Substitutions in an antibody Fv modelled against an ASCH domain protein

The starting design was an antibody Fv set against an ASCH domain-containing protein from Chlorobiaceae, with its light chain along the target's N-terminal helix and its heavy chain reaching a neighbouring loop and a second helix. All structures and outcomes here were predicted computationally, and none was tested by experiment.

Target sequence: MDFSEFVLAFHEQIKVGSIFRNPKKGDSTVMSVKNGKVRYKREESNFYISIEVLYQAYSTFIGRKMSTKDLKAYKPEIFDQNGTPPGHGCNTTFLLCVLVEMNLARSIEGKGVSGDPFFVIIDSY

Starting design: VH: EVKLQESGPGLVAPSQSLSITCTVSGFSLTSYIVNWVRQPPGKGLEWLGMITALGTTSYNSALKSRLSISKDNSKSQVFLKMNSLQTDDTARYYCARDNLGGYQQGMDYWGQGTSVTVSS VL: DIELTQSPASLAVSLGQRATISCRASKSLGPYRSKLVFWYQQKPGQPPKLLIYLLKNRHSGVPDRFWGSGSGTDFTLNIHPVEEEDAATYYCQHLYNDIYTFGAGTKLEIK

Computed backbone of the complex, before any changes:
């Protein structure tokens, strides 16, 4: 789907108060969506990511495997806590959950360990 | 208060380039899309292109080879450049805010526009 | 790309009556793209004003006598009852593959 379709689908399927079970443990809760930016809470911390960034990752990896490791390499300033400037690793699993919720991927796979990171296969339909 | 203001050259000779600056206030260019739209005298609206919050551009397919849109987020400025002007490029040029990434989409705030005449 | 055919080109309506302006897309649209329809009002010497976004949602401050409807490729703007300040040109707009397209416009006159 293109960006305008993705944005409309996002707003229809992801709501303030949506709770995502993170693949290893804990929950992420959508706290607000304002001006195309999502604030979500994980444990006691707030994190921010734009819908456009979510779309750019989706578009880049459409029809392919996309792992948390792939995302850290793709945009470390968003997804990698060791980036320059540093991003947030929580954004990786949040994106995976969003794509599953939007039915753009079937499930989160992988064991979340070195050599077998969490991933999705993004549908190309 | 959301405000957009266009600033351009007024008169341009044929075959020359047009540069227009849109200065915005009351919102951040990191949160909104800015569109460029023109209107020839007595005629309808023609979309030229847009630049997203992240800086991705999209252009009118018929004009794409002549257009370039860029921005400076820190100066709250968006720039339109159009090459190889002809007399039928005479129009009022607008910039408009767009919340394509949000719930409310569409061009909700417009500048007053700047008149550009292409004449020898 | 999408072409939009807007009709009629001009329309004269008595005060208190209904005005209906049509907009047709040149391609069949999916369930999301059929909602990416916008309507603008423009009075002489002024920039356009957003009236309707996403097919049928009124922009802030737009009276409820304006409403949008439609499905598939056929979209309408309705004004009822028509008031004197509604004399303007109206444009439909669609967003397809991140390219905006405007209709040619409909001039509404009050007779």
């Amino acid at each position: 789907m293109d960006f305008s379709e993705f944005v409309l689908a996002f707003h229809e399927q992801i709501k303030v108060g949506s709770i995502f079970r993170n693949p290893k443990k804990g929950d992420s809760t959508v706290m607000s969506v304002k001006n195309g930016k999502v604030r979500y809470k994980r444990e006691e911390s707030n994190f921010y990511i734009s819908i456009e960034v979510l779309y750019q990752a989706y578009s880049t990896f459409i029809g392919r495997k996309m792992s948390t490791k792939d995302l850290k390499a793709y945009k470390p300033e968003i997804f990698d806590q060791n980036g320059t400037p540093p991003g947030h690793g929580c954004n990786t699993t949040f994106l995976l959950c969003v794509l599953v919720e939007m039915n753009l991927a079937r499930s989160i796979e992988g064991k979340g360990v070195s050599g077998d990171p969490f991933f999705v296969i993004i549908d190309s339909y | 208060e959301v405000k957009l203001q266009e600033s351009g050259p007024g008169l341009v000779a044929p075959s020359q380039s047009l540069s227009i600056t849109c200065t915005v206030s009351g919102f951040s260019l990191t949160s909104y899309i800015v569109n460029w739209v023109r209107q020839p005298p007595g005629k309808g609206l023609e979309w030229l292109g847009m630049i997203t919050a992240l800086g991705t551009t999209s252009y009118n397919s018929a004009l794409k080879s002549r257009l370039s849109i860029s921005k400076d987020n820190s100066k709250s400025q968006v720039f339109l450049k159009m090459n190889s002007l002809q007399t039928d490029d005479t129009a009022r040029y607008y910039c408009a805010r767009d919340n394509l990434g949000g719930y409310q989409q569409g061009m909700d705030y417009w500048g007053q526009g700047t008149s550009v005449t292409v004449s020898s | 790309d999408i072409e939009l055919t807007q009709s009629p080109a001009s329309l004269a309506v008595s005060l208190g009556q209904r005005a209906t302006i049509s907009c047709r897309a040149s391609k069949s649209l999916g369930p999301y793209r059929s909602k990416l329809v916008f309507w603008y009002q423009q009075k002489p010497g002024q920039p356009p004003k957003l009236l309707i976004y996403l097919l049928k949602n009124r922009h802030s401050g737009v009276p409820d006598r304006f409403w949008g409807s439609g499905s598939g490729t056929d979209f309408t703007l309705n004004i009822h009852p028509v008031e004197e300040e509604d004399a303007a040109t109206y444009y439909c707009q669609h967003l397809y593959n991140d390219i905006y397209t405007f209709g040619a416009g409909t001039k509404l006159e009050i007779k």

Residues are numbered sequentially along each chain. Light-chain CDR-L1 and CDR-L3 covered the target from Asp2 to Gln13, a stretch rich in acidic residues. Heavy-chain CDR-H1 met the target's Asn35 and Lys37, CDR-H2 its Glu52, Val53 and Gln56, and CDR-H3 its Phe3, Ser4 and His11. Each variant was made from, and compared with, the best design up to that point, called the working design.

The first variant had asparagine in place of light-chain Asp98, which lay near the target's like-charged Asp2, touched Phe3, and hydrogen-bonded to Ser4 and the Phe3–Ser4 backbone. It underperformed in silico. Asn98 only grazed these residues, so the lost hydrogen bonds probably outweighed any relief from repulsion.

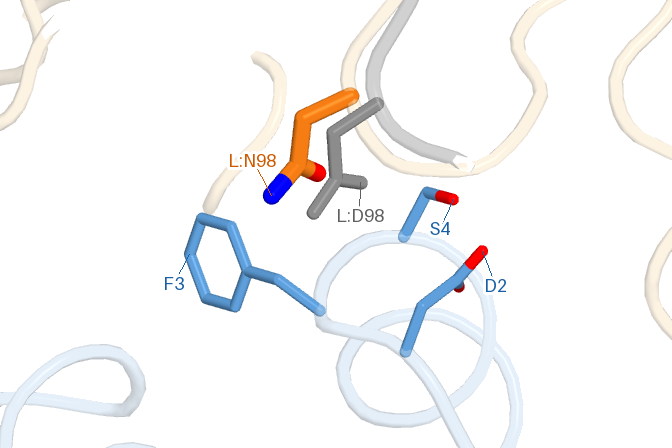
Asparagine (orange) in place of light-chain Asp98 (gray), with the target's Asp2, Phe3 and Ser4 in blue. These views use one predicted model apiece and draw its polar contacts as dashes; the discussion ignores those that don't recur across predictions.

Arginine was tried in place of light-chain Tyr32, which rested on the target's Leu8, Ala9 and Glu12 and hydrogen-bonded to Gln13. The variant was superior by the score and became the working design. Arg32 still lay along the helix but formed salt bridges with Glu5 and Glu12, suggesting that a long, positive side chain suited this acidic face.

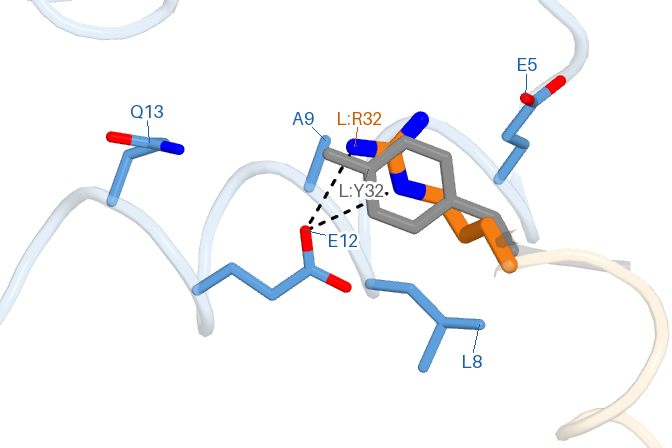
Arginine in place of light-chain Tyr32, with the target's Glu5, Leu8, Ala9, Glu12 and Gln13.

Lysine in place of heavy-chain Leu54 came with asparagine in place of light-chain Arg33. The leucine had lain against the target's Glu52 and Val53, and the arginine had formed salt bridges with Asp2 and Glu5. By the model, this variant was far less likely to bind. It could not be placed reliably, and the loss of either nonpolar contact or charge pairing may have been responsible.

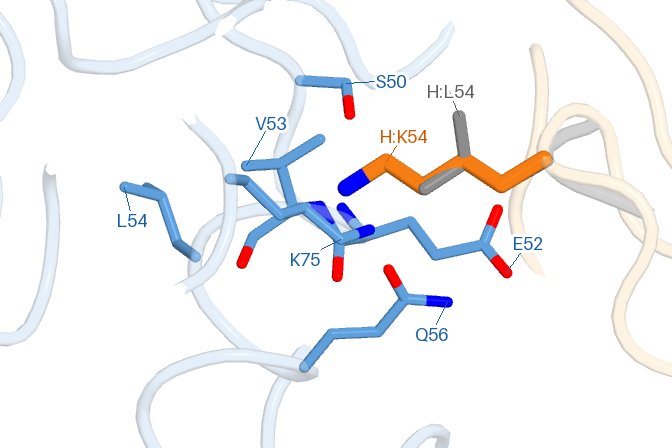
Lysine in place of heavy-chain Leu54, laid onto the earlier pose near the target's Glu52 and Val53.

Another variant combined tryptophan in place of heavy-chain Ile33, which grazed the target's Phe3, with aspartate in place of light-chain Leu95, which touched Ser4. It underperformed badly in silico and had no dependable pose. Crowding by the large ring or burial of a charge could each explain this.

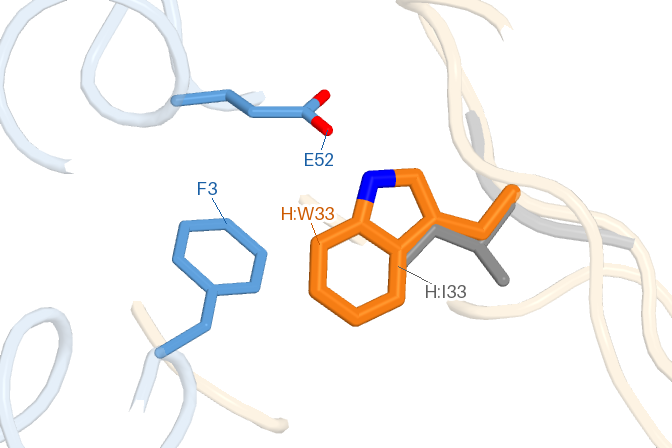
Tryptophan in place of heavy-chain Ile33, laid onto the earlier pose near the target's Phe3 and Glu52.

Aspartate was put in place of heavy-chain Gly102, whose backbone hydrogen-bonded to the target's His11. The score was about the same, and the working design stood. Asp102 reached the target's Lys34 and the Asn35 backbone, but CDR-H1 lost contacts with Asn35 and Lys37, so gains and losses apparently cancelled.

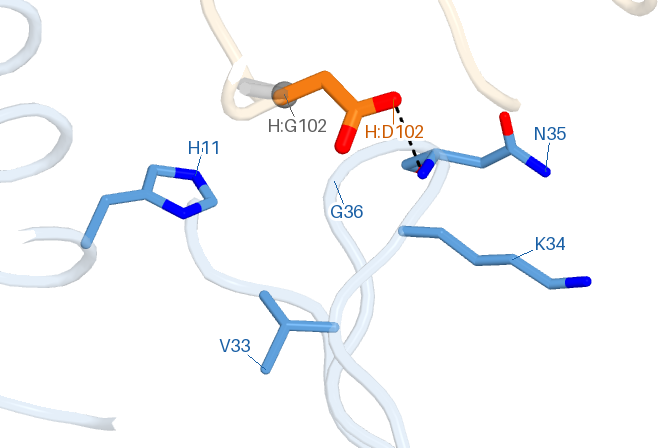
Aspartate in place of heavy-chain Gly102, with the target's His11, Lys34 and Asn35.

Histidine was then tried in place of heavy-chain Leu54, the residue lying on the target's Glu52 and Val53. This variant was inferior by the score. His54 kept those contacts and added a hydrogen bond to Ser50, while heavy-chain Tyr103 lost touch with the target's Val33. The contacts gave no clear explanation, although the site may prefer a nonpolar side chain.

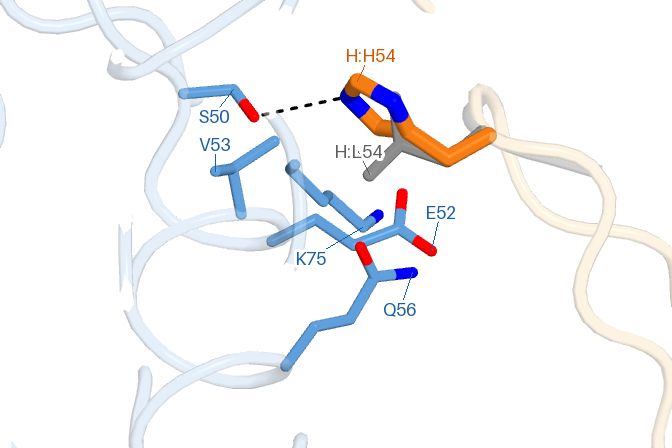
Histidine in place of heavy-chain Leu54, with the target's Ser50, Glu52 and Val53.

Arginine in place of light-chain Lys35, which formed a salt bridge with the target's Glu12, left the design about as likely to bind, by the model, and was not kept. The bridge persisted, so either positive side chain seemed adequate.

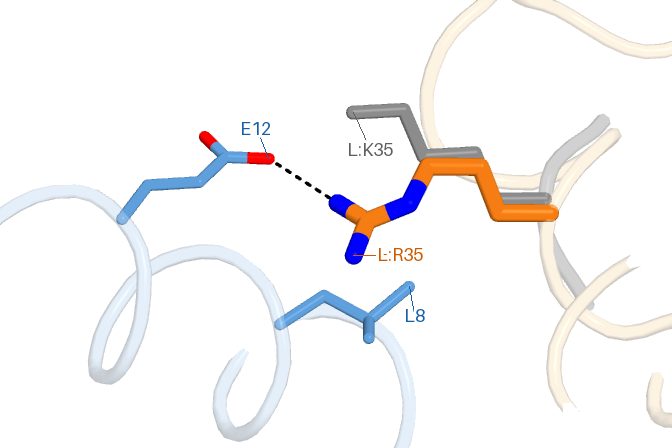
Arginine in place of light-chain Lys35, with the target's Leu8 and Glu12.

Aspartate in place of light-chain Arg32 was paired with lysine in place of light-chain Leu36. The arginine had bridged the target's Glu5 and Glu12, and the leucine had touched Ser4 and Leu8. The pair was far inferior by the score. Lys36 gained a salt bridge with Asp2, but Asp32 made no lasting contact and several heavy-chain contacts disappeared. Repulsion from the acidic helix plausibly contributed, though neither substitution was tested alone.

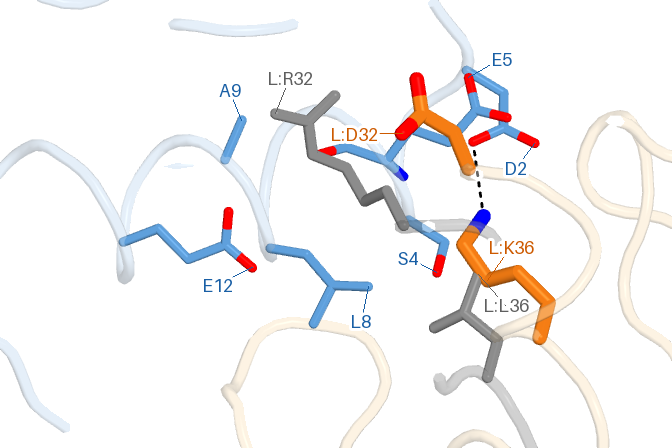
Aspartate in place of light-chain Arg32 and lysine in place of light-chain Leu36, with the target's Asp2, Ser4, Glu5, Leu8 and Glu12.

Tyrosine in place of heavy-chain Thr52, which hydrogen-bonded to the target's Glu52, accompanied tryptophan in place of light-chain Arg32, the partner of Glu5 and Glu12. The model found this variant much less likely to bind and gave it no trustworthy position. Either bulky ring may have fitted poorly, and tryptophan could not supply the lost charge.

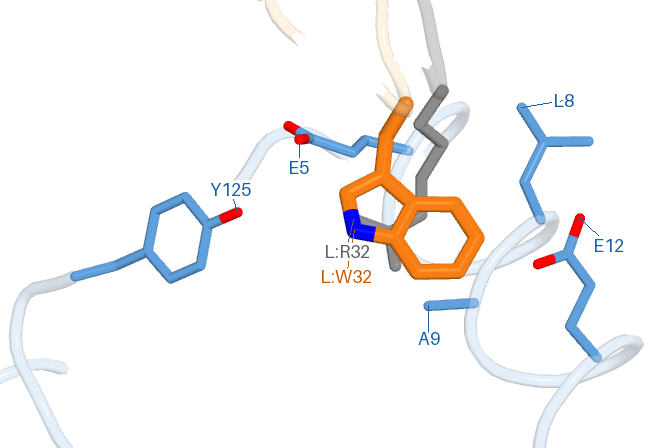
Tryptophan in place of light-chain Arg32, with the target's Glu5, Leu8, Ala9 and Glu12.

Leucine was introduced in place of heavy-chain Gly101, whose backbone hydrogen-bonded to the target's His11. The variant outperformed the working design in silico and replaced it. Leu101 kept that bond and settled against the target's Phe3 and Gly36. It probably filled space that glycine had left empty, outweighing a few contacts lost elsewhere.

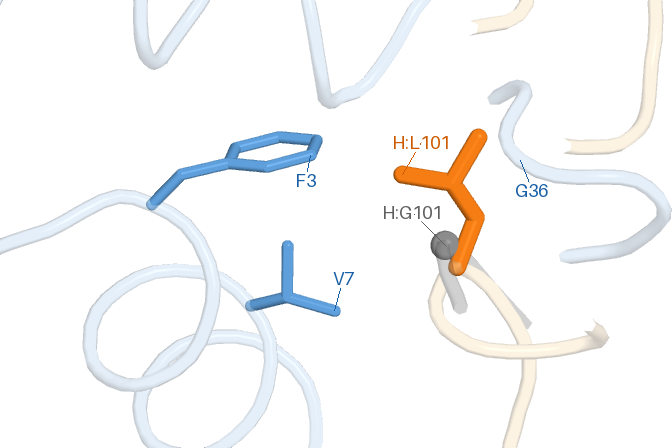
Leucine in place of heavy-chain Gly101, with the target's Phe3, Val7 and Gly36.

With lysine in place of heavy-chain Tyr103, which leaned on the target's His11, performance in silico was essentially unchanged, and tyrosine was retained. Lys103 also touched His11, although it approached the target's like-charged Lys15. The aromatic ring appeared dispensable.

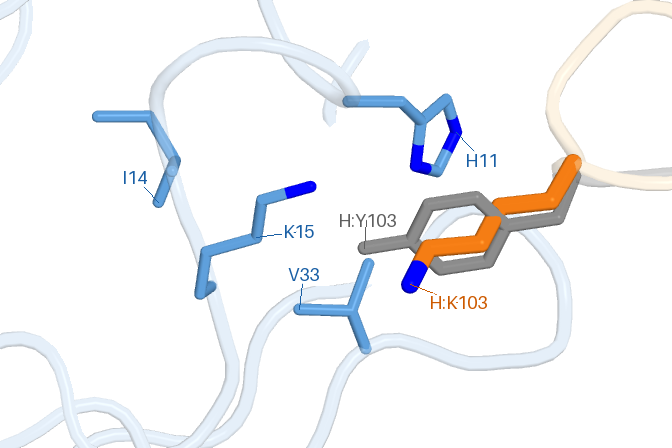
Lysine in place of heavy-chain Tyr103, with the target's His11 and Lys15.

Tyrosines were put in place of light-chain Arg32 and Arg33, which between them formed salt bridges with the target's Asp2, Glu5 and Glu12. The result was less likely to bind, by the model. Tyr32 spread widely over the helix and Tyr33 hydrogen-bonded to Asp2, but these contacts seemingly did not make up for the missing charges.

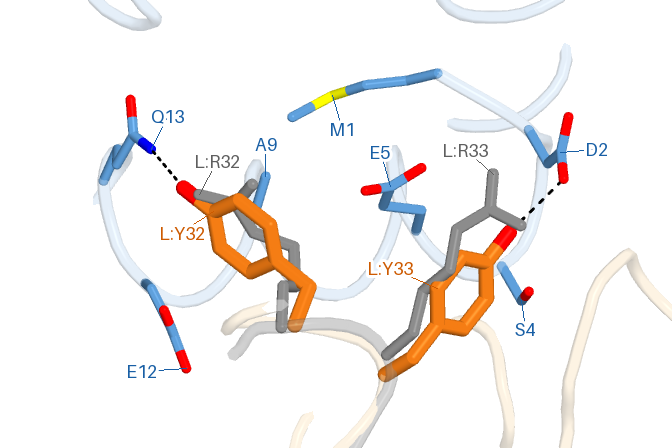
Tyrosines in place of light-chain Arg32 and Arg33, with the target's Asp2, Glu5, Glu12 and Gln13.

Aspartate in place of heavy-chain Leu101, which touched the target's Phe3 and Gly36, was combined with glutamate in place of light-chain Arg33, the partner of Asp2 and Glu5. This variant underperformed in silico. Asp101 lost Phe3 and lay near the target's Glu52, while Glu33 lay near Glu5, so repulsion at either site was a plausible cause.

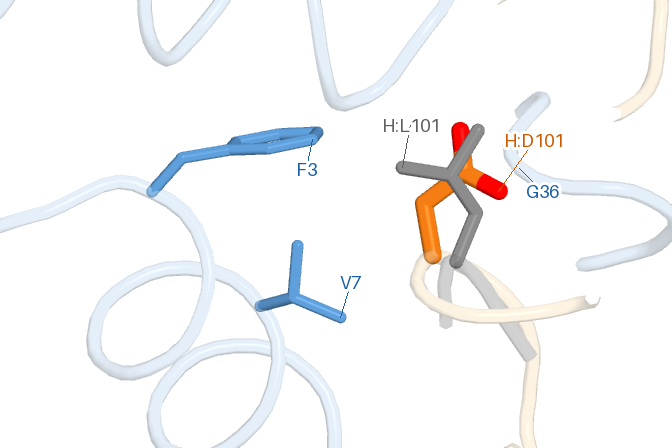
Aspartate in place of heavy-chain Leu101, with the target's Phe3, Val7 and Gly36.

The next variant carried lysine in place of heavy-chain Ala53 and glutamine in place of heavy-chain Thr56. Both old residues only brushed the target's Glu52, the threonine also skimming Gln56. By the score, the variant was greatly inferior. Lys53 hydrogen-bonded to the backbone of the target's Asn35 and Gln56 of the heavy chain remained peripheral, while CDR-H3 lost contacts with Gly36 and His11. The longer side chains may have disturbed the heavy chain's seating.

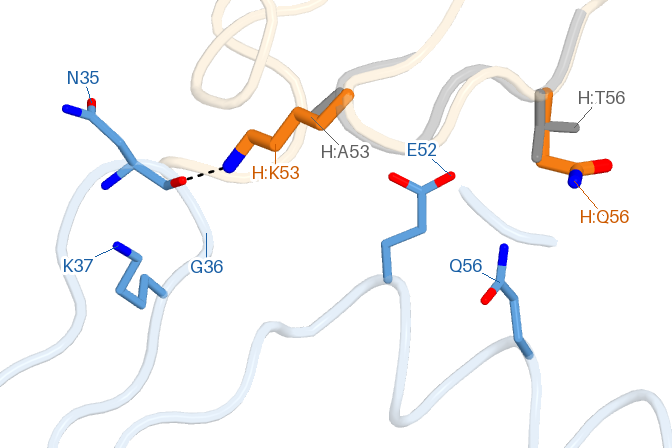
Lysine in place of heavy-chain Ala53 and glutamine in place of heavy-chain Thr56, with the target's Asn35, Glu52 and Gln56.

Tryptophan in place of heavy-chain Leu100, which touched the target's Phe3, came with asparagine in place of light-chain Lys35, which lay on Leu8 and paired with Glu12. The variant underperformed by a wide margin in silico. Trp100 reached Phe3 and Ser4, but the new asparagine held no stable contact, and CDR-H3 again lost contacts with Gly36 and His11. The missing salt bridge, the added bulk or both could have been responsible.

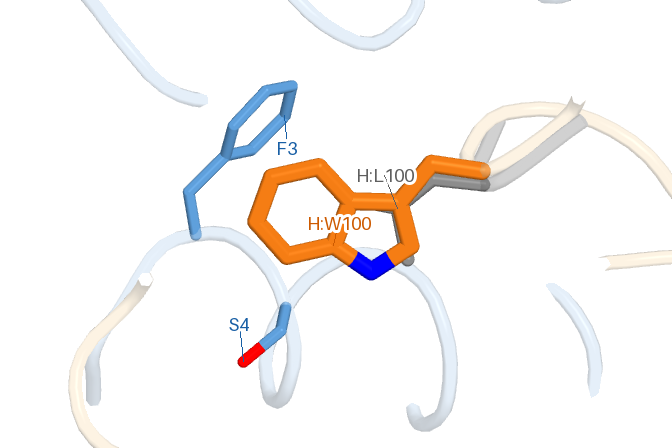
Tryptophan in place of heavy-chain Leu100, with the target's Phe3 and Ser4.

Histidine in place of light-chain Leu36, which touched the target's Ser4 and Leu8, was joined by glutamine in place of light-chain Asp98, which touched Phe3 and lay near Asp2. By the model, this variant was more likely to bind, and it became the working design. His36 kept the leucine's contacts and added a hydrogen bond to the Ser4 backbone. Gln98 retained Phe3 without a negative charge, and light-chain Asn97 now hydrogen-bonded to Phe3 and Ser4. Either substitution may have helped, though charge removal alone had not sufficed with Asn98.

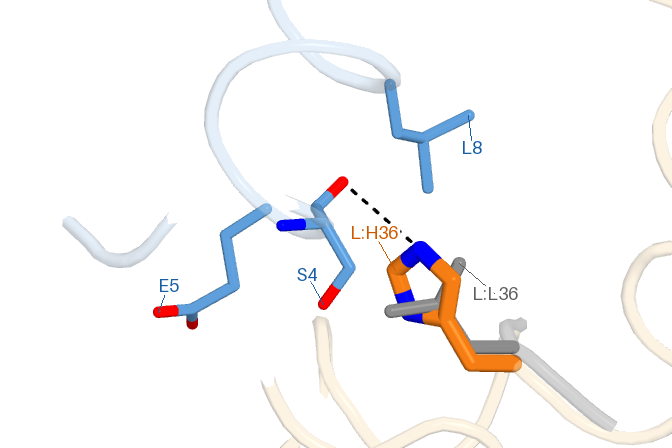
Histidine in place of light-chain Leu36, with the target's Ser4, Glu5 and Leu8.

Glutamate was tried in place of heavy-chain Ser31, which touched the target's Asn35 and hydrogen-bonded to its backbone. The variant was level by the score and was not adopted. Glu31 also hydrogen-bonded to Asn35, apparently exchanging one polar contact for a similar one.

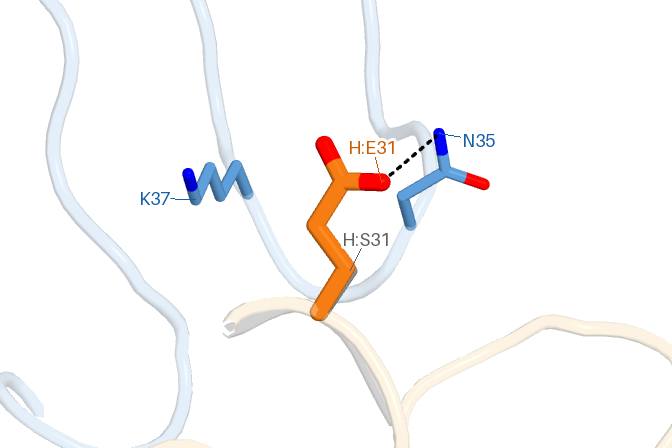
Glutamate in place of heavy-chain Ser31, with the target's Asn35 and Lys37.

The best design overall carried heavy-chain Leu101 with light-chain Arg32, His36 and Gln98. It was far superior to the start by the score, and its interface was predicted with confidence.

Final design: VH: EVKLQESGPGLVAPSQSLSITCTVSGFSLTSYIVNWVRQPPGKGLEWLGMITALGTTSYNSALKSRLSISKDNSKSQVFLKMNSLQTDDTARYYCARDNLLGYQQGMDYWGQGTSVTVSS VL: DIELTQSPASLAVSLGQRATISCRASKSLGPRRSKHVFWYQQKPGQPPKLLIYLLKNRHSGVPDRFWGSGSGTDFTLNIHPVEEEDAATYYCQHLYNQIYTFGAGTKLEIK

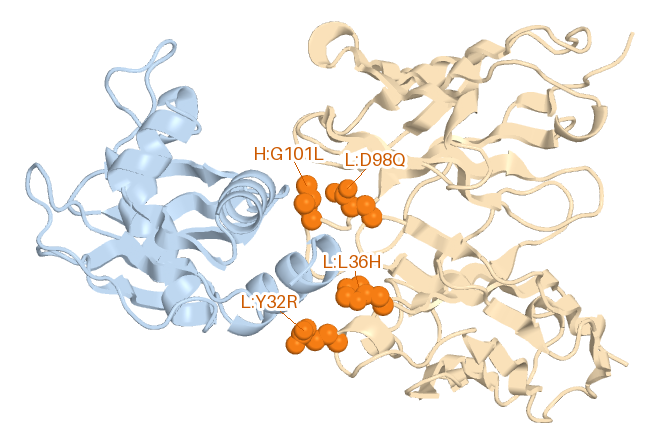
The final complex, with the target pale blue, the binder pale orange and side chains that differ from the start as orange spheres.

The predictions favored positive side chains at light-chain positions 32, 33 and 35, facing the target's Asp2, Glu5 and Glu12, although in the final model Arg32 merely rested on Glu5 while the other two held the salt bridges. They favored nonpolar cover for the target's Phe3, from heavy-chain Ile33, Leu100 and especially Leu101. Around Ser4, they favored light-chain Leu95 with the neutral polar His36, Asn97 and Gln98, and beside Glu52 and Val53, heavy-chain Thr52 and Leu54. Heavy-chain positions 31, 102 and 103 tolerated the changes tried. With the caution that the evidence came largely from paired substitutions, the predictions argued against acidic residues facing the acidic helix, against giving up the CDR-L1 charges, and against added bulk at heavy-chain positions 33, 52, 53 and 100.